Biochemist: The target is the Lar family restriction alleviation protein from Enterobacterales: MNSLTYLEWMKHLPKDDGSYSSCECPACGKKGLSYQYFGFDNGDIGWKVIWCETCKSGVKISRTKILEGASRLIDFQEQERFFETKPELKLIV

The starting nanobody, numbered sequentially, is: QVQLVESGGGLVRTGGSLRLSCAASGSGADIFWAKWYRQAPGLQREWIATIQESGKVTYASSVEGRFTGSRENEETVYLYLNNLEPEDTAVYYCEVKTLAYFRSYWGQGTQVTVSS

Co-folded model of the target and the binder:
């Protein structure tokens, strides 16, 4: 189902996060991508996951600036819980 | 699929040191966390350390101060065993949770034997 490569994901994503909810999933074509930032400790560099709410296909971006004011998960247990509550995610890493 | 290779075990004298390695390979081998366990003959498997995504490490009280975990990169973690005692003799296991499908993988274990 998720046969896309990392590069193919990057080609379909909008340049800013504000457009994800109206973006079509490159894997299934349905509208609606979600995202979540993750921090390493303190700082403005982290990583993020972007996924389709319909088919659960997604991608990890290992290094990104975290937008000012964006919600981010830094605590290890919160990060683990995020993924534990979403066992259906199929991430390209 | 992900494959784990554990290595670095061996025979050492009391007070000696070893470095254990746990390396993931294959598609989806990005480690979210790694945990080290050990199991001596006739005993239950014991958790000894957790290496988080950030590289932060937490330890069981039985090894704190003597063992040091570290993250080399997205695919490899280490466990440094210092000031080894005969009670540390065990098979040491690595469990890795990956981000792709958020699955756990186990290695086959590496033997550590500490002699007087």
């Amino acid at each position: 189902m998720n046969s896309l490569t990392y590069l193919e994901w990057m080609k379909h994503l909008p340049k800013d996060d504000g457009s994800y909810s109206s973006c079509e999933c490159p894997a299934c074509g349905k509208k609606g991508l979600s995202y979540q930032y993750f921090g390493f400790d303190n700082g403005d560099i982290g990583w993020k996951v972007i996924w389709c709410e319909t088919c659960k296909s997604g991608v990890k971006i290992s290094r990104t600036k975290i937008l000012e004011g964006a919600s981010r998960l830094i605590d290890f247990q919160e990060q683990e819980r995020f993924f534990e509550t979403k066992p259906e995610l199929k991430l390209i890493v | 699929q992900v494959q784990l290779v554990e290595s670095g075990g061996g025979l050492v004298r009391t007070g000696g040191s070893l470095r254990l390695s746990c390396a993931a390979s294959g598609s989806g081998a990005d480690i979210f966390w790694a945990k080290w366990y050990r199991q001596a003959p006739g005993l239950q498997r014991e958790w000894i350390a957790t290496i988080q995504e950030s590289g932060k490490v937490t330890y069981a009280s039985s090894v704190e101060g003597r063992f040091t975990g570290s993250r080399e990169n997205e695919e490899t973690v280490y466990l440094y065993l210092n000031n080894l005692e005969p009670e540390d003799t065990a098979v040491y296991y690595c469990e890795v949770k990956t981000l792709a499908y958020f699955r756990s993988y186990w290695g086959q274990g590496t033997q550590v034997t500490v002699s007087s």

Structural biologist: Every structure and binding outcome here is computed rather than measured.

Biochemist: What does F32R do in the nanobody's CDR1?

Structural biologist: It is predicted to be severely damaging. Phe32 rests against the target's helical Phe76, Gln79, Glu80 and Phe83, whereas the mutant cannot be placed reliably. Despite the nearby glutamate, this patch seems to favor a ring over a flexible, charged chain.

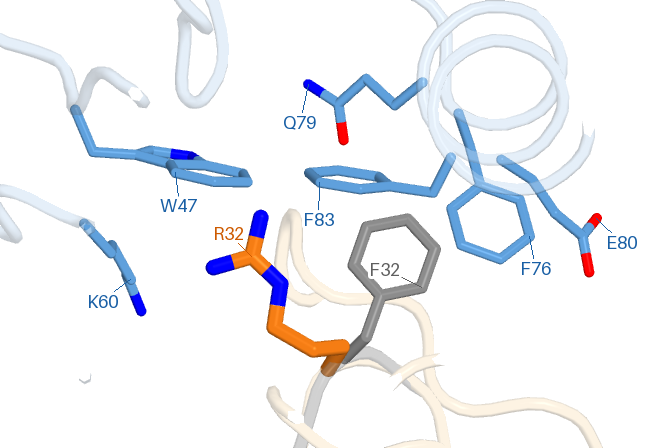
F32R is overlaid on the parent's pose near Phe76, Gln79, Glu80 and Phe83, with the old side chain gray, the new one orange and target residues blue. Dashes in these pictures mark polar contacts in a single prediction; some don't hold up in repeat predictions, and the text doesn't count them.

Biochemist: And G28E in CDR1, with L99W and Y101W in CDR3?

Structural biologist: That combination is predicted to be harmful. Leu99 touches the target's Trp47, Lys60 and Phe83, but Trp99 keeps only Lys60. Trp101 still meets the target's Lys90, and Glu28 merely grazes the surface. Tryptophan may be too bulky at 99, though no replacement is isolated.

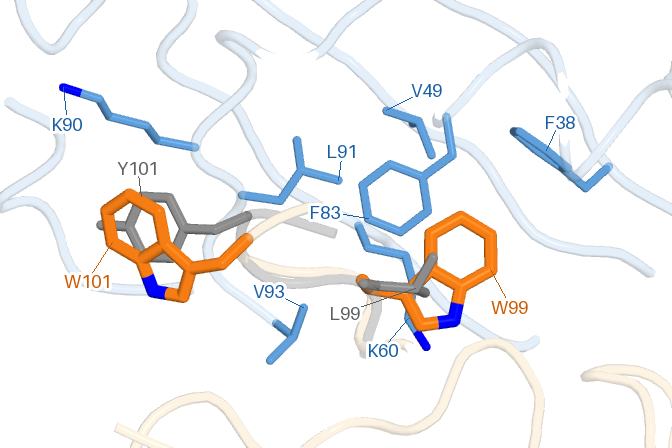
L99W and Y101W are shown with target Lys60, Phe83 and Lys90.

Biochemist: What about Y101L?

Structural biologist: This replacement is predicted to be advantageous, and the mutant becomes the parent. Tyrosine and leucine both lie against the target's Lys90, so the contacts don't explain the gain. Leucine may simply fit the lysine's hydrocarbon stem better.

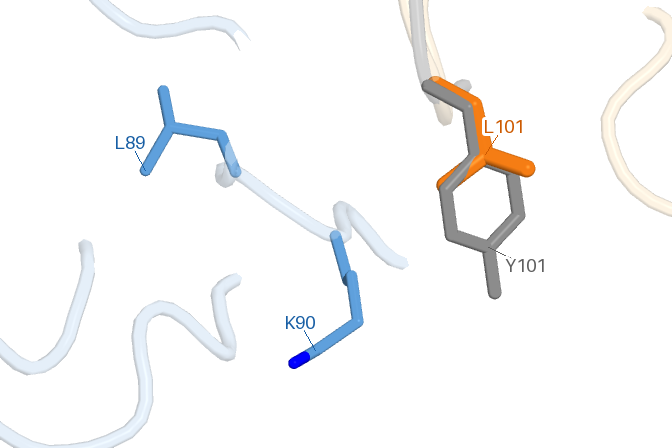
Y101L is shown beside target Leu89 and Lys90.

Biochemist: And its CDR3 neighbor, F102L?

Structural biologist: Here the replacement is predicted to be damaging. Phe102 covers the target's Glu80, Phe83 and Glu84. Leucine keeps Phe83 but trades the glutamates for the target's loop residues Pro87 and Leu89, and the nanobody's Leu101 leaves Lys90. A flat ring probably covers this helix better.

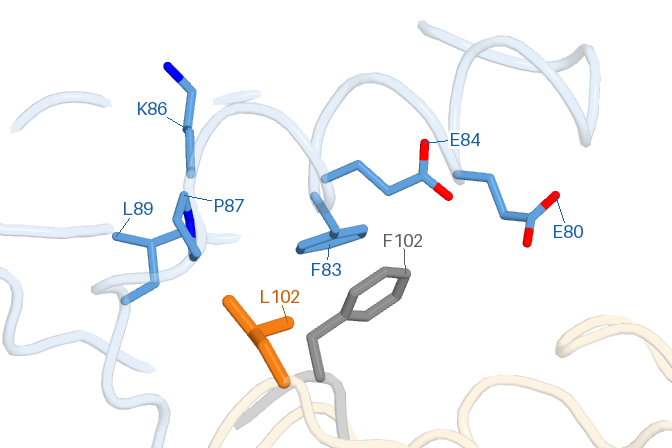
F102L is shown among target Glu80, Phe83, Glu84, Pro87 and Leu89.

Biochemist: How does L101F fare?

Structural biologist: It is predicted to be harmful, so Leu101 stays. Phenylalanine also contacts the target's Lys90, leaving no obvious cause. Since leucine outperforms both it and tyrosine, I infer that this position prefers a smaller, aliphatic side chain.

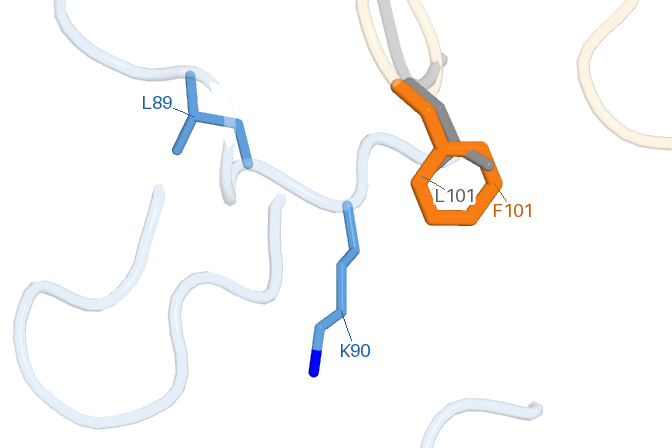
L101F is shown next to target Leu89 and Lys90.

Biochemist: What happens with A100P, also in CDR3?

Structural biologist: The replacement is predicted to be very harmful. Ala100 touches the target's Val93 and forms a backbone hydrogen bond with its strand residue Leu91. No dependable complex emerges with proline, which lacks an amide hydrogen and restricts the backbone, perhaps distorting the loop.

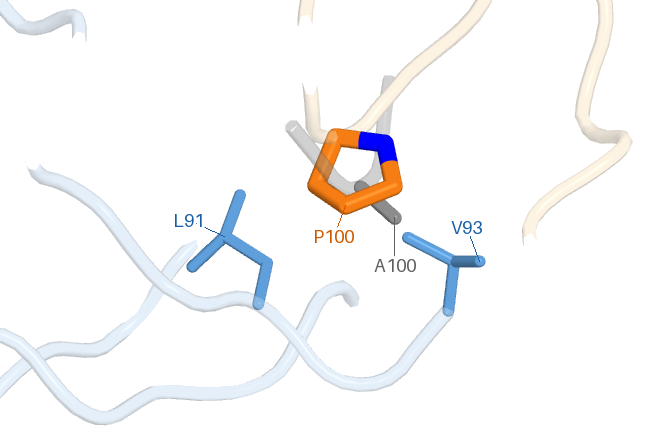
A100P is shown near target Leu91 and Val93.

Biochemist: And A100F?

Structural biologist: This one is predicted to be helpful and gives us a new parent. Phe100 leans against the target's Lys90, giving up alanine's Val93 contact and hydrogen bond, so losing that bond is unlikely to explain proline's effect alone. The nanobody's Leu99 now reaches target Leu91, and its framework Glu74 hydrogen-bonds to target Ser62. These gains apparently outweigh the nanobody's Arg71 approaching the similarly charged target Lys60.

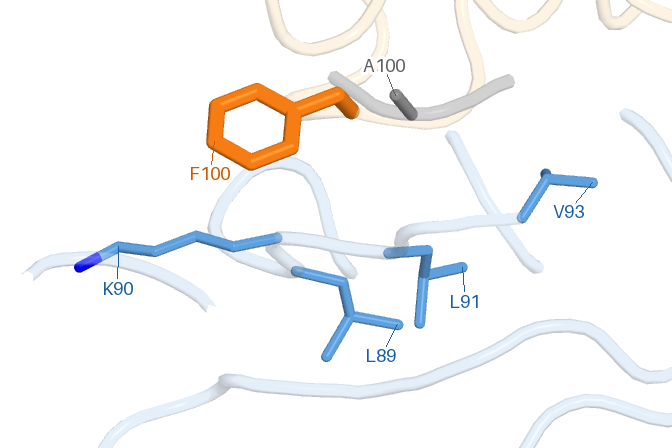
A100F is shown with target Leu89, Lys90, Leu91 and Val93.

Biochemist: What does F102Y do?

Structural biologist: It is predicted to be tolerated, with no clear gain, so the parent stands. Tyrosine keeps phenylalanine's contacts with the target's Phe83 and Glu84, and now hydrogen-bonds to the backbone of Glu80. Other contacts come and go, but retaining the ring seems to be what counts.

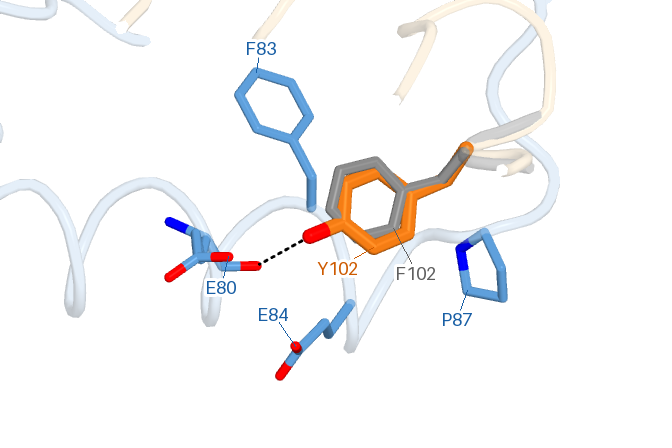
F102Y is shown with target Glu80, Phe83, Glu84 and Pro87.

Biochemist: And the larger ring of F102W?

Structural biologist: That is predicted to be harmless, about level with the parent, which we keep. Tryptophan retains the target's Glu80, Phe83 and Glu84 and extends to Pro87. There appears to be room for it, but no reward.

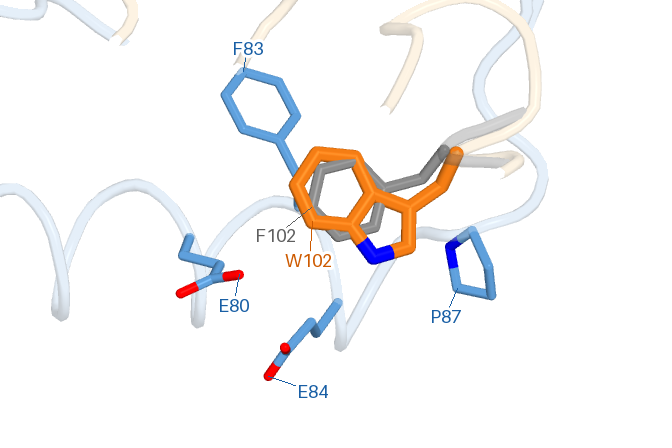
F102W is shown beside target Glu80, Phe83, Glu84 and Pro87.

Biochemist: What about L99N, F100D and L101F together?

Structural biologist: The set is predicted to be severely damaging, leaving no trustworthy binding geometry. In the parent, Leu99 meets the target's Lys60, Phe83 and Leu91, and Phe100 its Lys90. Leu101 touches target Glu88 and Lys90 and makes a backbone hydrogen bond with Leu89. Polar replacements plausibly spoil this nonpolar packing, but L101F is unfavorable on its own, so the blame cannot be divided.

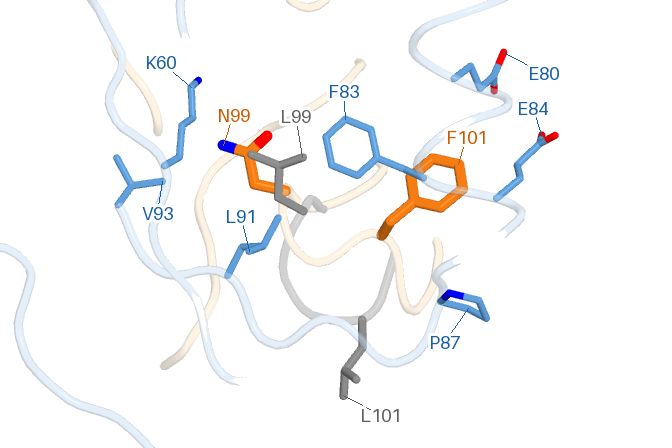
L99N and L101F are overlaid on the parent's pose near target Lys60, Phe83 and Leu91.

Biochemist: How about E53D and S54L in CDR2, plus L101Y?

Structural biologist: Together they are predicted to be harmful. Asp53 keeps glutamate's salt bridge to the target's Lys60 but loses its packing and hydrogen bond with Trp47. Leu54 presses against target Phe40, which serine only brushes, and Tyr101 retains leucine's contacts. Meanwhile, the nanobody's Phe32 loses target Phe76, Gln79 and Glu80. Those losses, or the return of a ring at 101, could be responsible.

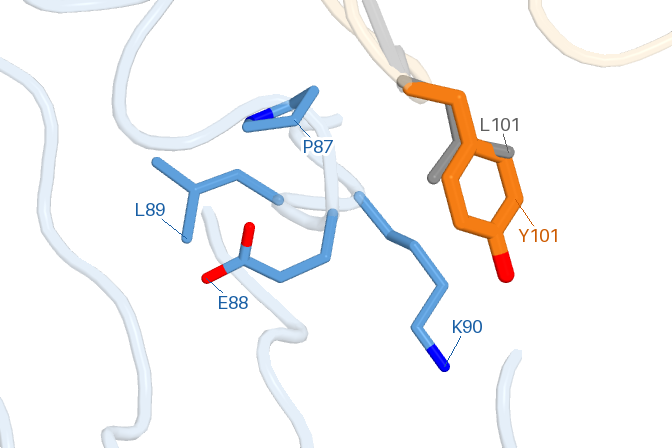
L101Y is shown with target Glu88, Leu89 and Lys90.

Biochemist: And F102S?

Structural biologist: Serine is predicted to be highly damaging, and the mutant has no convincing placement. It is probably too small and polar to replace the ring's coverage of the target's Glu80, Phe83 and Glu84.

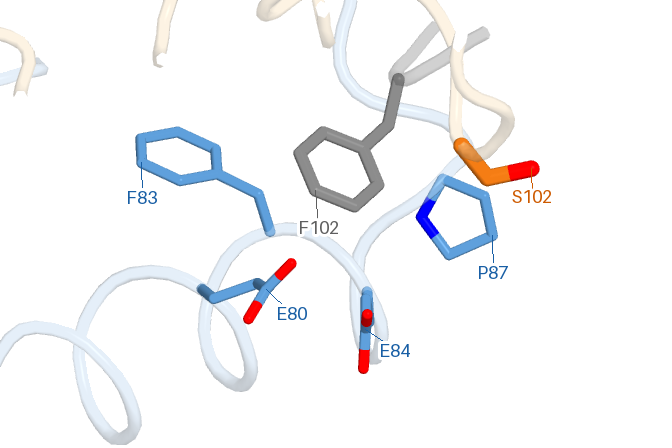
F102S is shown near target Glu80, Phe83 and Glu84.

Biochemist: What comes of E53P, S54G and F102Y?

Structural biologist: This trio is predicted to be advantageous, and it becomes the parent. Pro53 gives up glutamate's salt bridge to target Lys60 and hydrogen bond to Trp47, and nestles against the target's Trp47 and Phe76. Gly54, like serine, only skims target Phe40, while Tyr102 covers target Phe83, Glu84 and Pro87. The nanobody's Arg71 also no longer crowds Lys60. Since F102Y alone is neutral, the CDR2 pair may matter more, perhaps because proline suits aromatic neighbors, but neither is isolated.

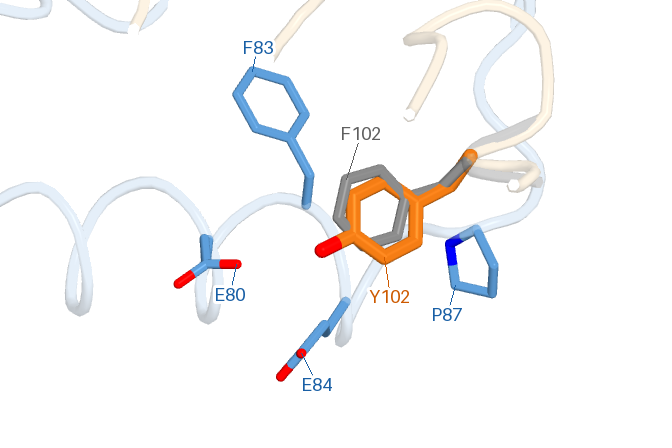
F102Y is shown among target Glu80, Phe83, Glu84 and Pro87.

Biochemist: And D30N in CDR1, with L99F and Y102R?

Structural biologist: These are predicted to be very harmful, with no credible complex. Asparagine lacks the charge behind Asp30's salt bridge to target Lys60. Phenylalanine adds bulk where Leu99 fits against target Trp47, Phe83 and Leu91, and arginine removes the ring at 102. Any of these could contribute.

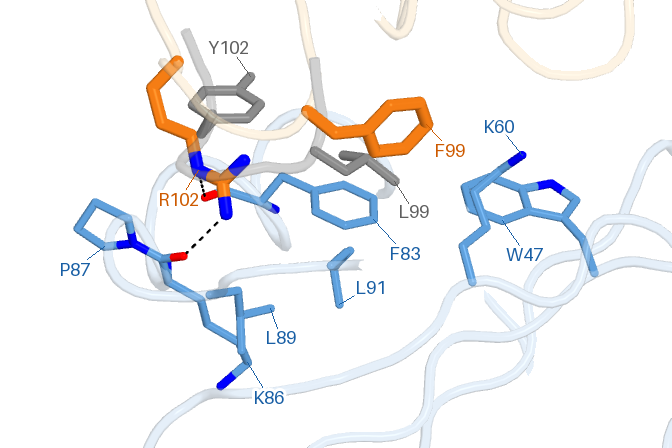
L99F and Y102R are shown with target Trp47, Phe83, Pro87 and Leu91.

Biochemist: What does Y102I do?

Structural biologist: It is predicted to be strongly damaging. Isoleucine keeps the target's Phe83 and gains Leu89, but loses Glu84 and Pro87. The nanobody's Leu99 also leaves target Trp47, and its Leu101 loses target Glu88 and the backbone bond to Leu89. As with leucine at 102, hydrophobicity alone seems insufficient.

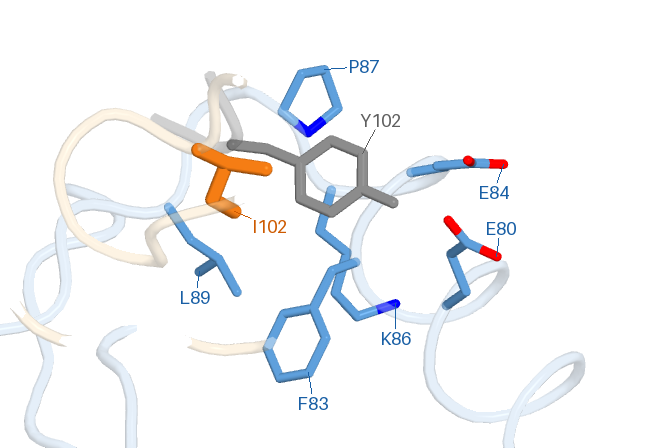
Y102I is shown beside target Phe83, Glu84, Pro87 and Leu89.

Biochemist: And P53A, F100L and Y102I together?

Structural biologist: That mutant's replacements are predicted to be severely harmful, leaving its position on the target uncertain. They shrink Pro53, which meets target Trp47 and Phe76, and Phe100, which meets target Lys90 and Ile92. Y102I alone could account for the result, so we learn little about the other two.

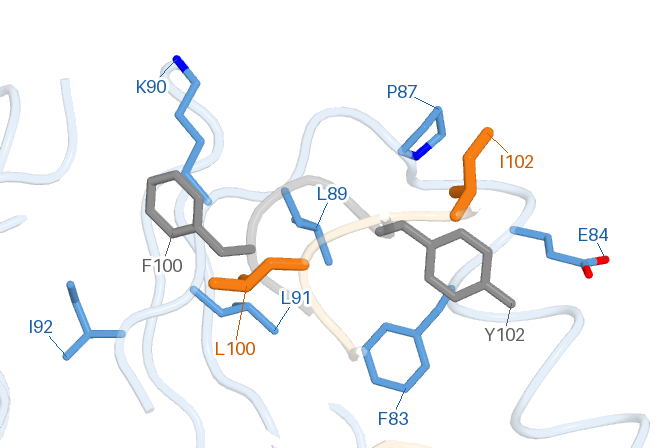
F100L and Y102I are shown with target Phe83, Glu84, Lys90 and Ile92.

Biochemist: Which design comes out best?

Structural biologist: The one carrying E53P, S54G, A100F, Y101L and F102Y. It is predicted to be far better than the start, with a confidently modelled interface: QVQLVESGGGLVRTGGSLRLSCAASGSGADIFWAKWYRQAPGLQREWIATIQPGGKVTYASSVEGRFTGSRENEETVYLYLNNLEPEDTAVYYCEVKTLFLYRSYWGQGTQVTVSS

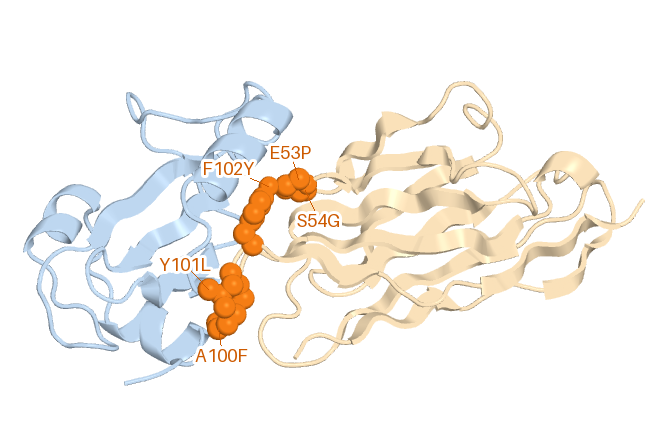
The final complex shows the target in pale blue, the nanobody in pale orange and the changed side chains as orange spheres.

Biochemist: So what does this target want from a binder?

Structural biologist: The predictions favor covering its aromatic Trp47, Phe76 and Phe83, here with the nanobody's Phe32, Trp33, Pro53, Leu99 and Tyr102. Position 102 needs an aromatic ring, whether phenylalanine, tyrosine or tryptophan. Beside the target's Lys90, phenylalanine is favored at 100 and leucine at 101, whose backbone bonds to target Leu89. The nanobody's Asp30 and Glu74 pair with target Lys60, though neither is tested alone.

The predictions argue against arginine at 32, proline at 100, phenylalanine or tyrosine at 101, and serine or branched aliphatic side chains at 102. Leu99 looks worth keeping, although its unfavorable replacements all come with other changes.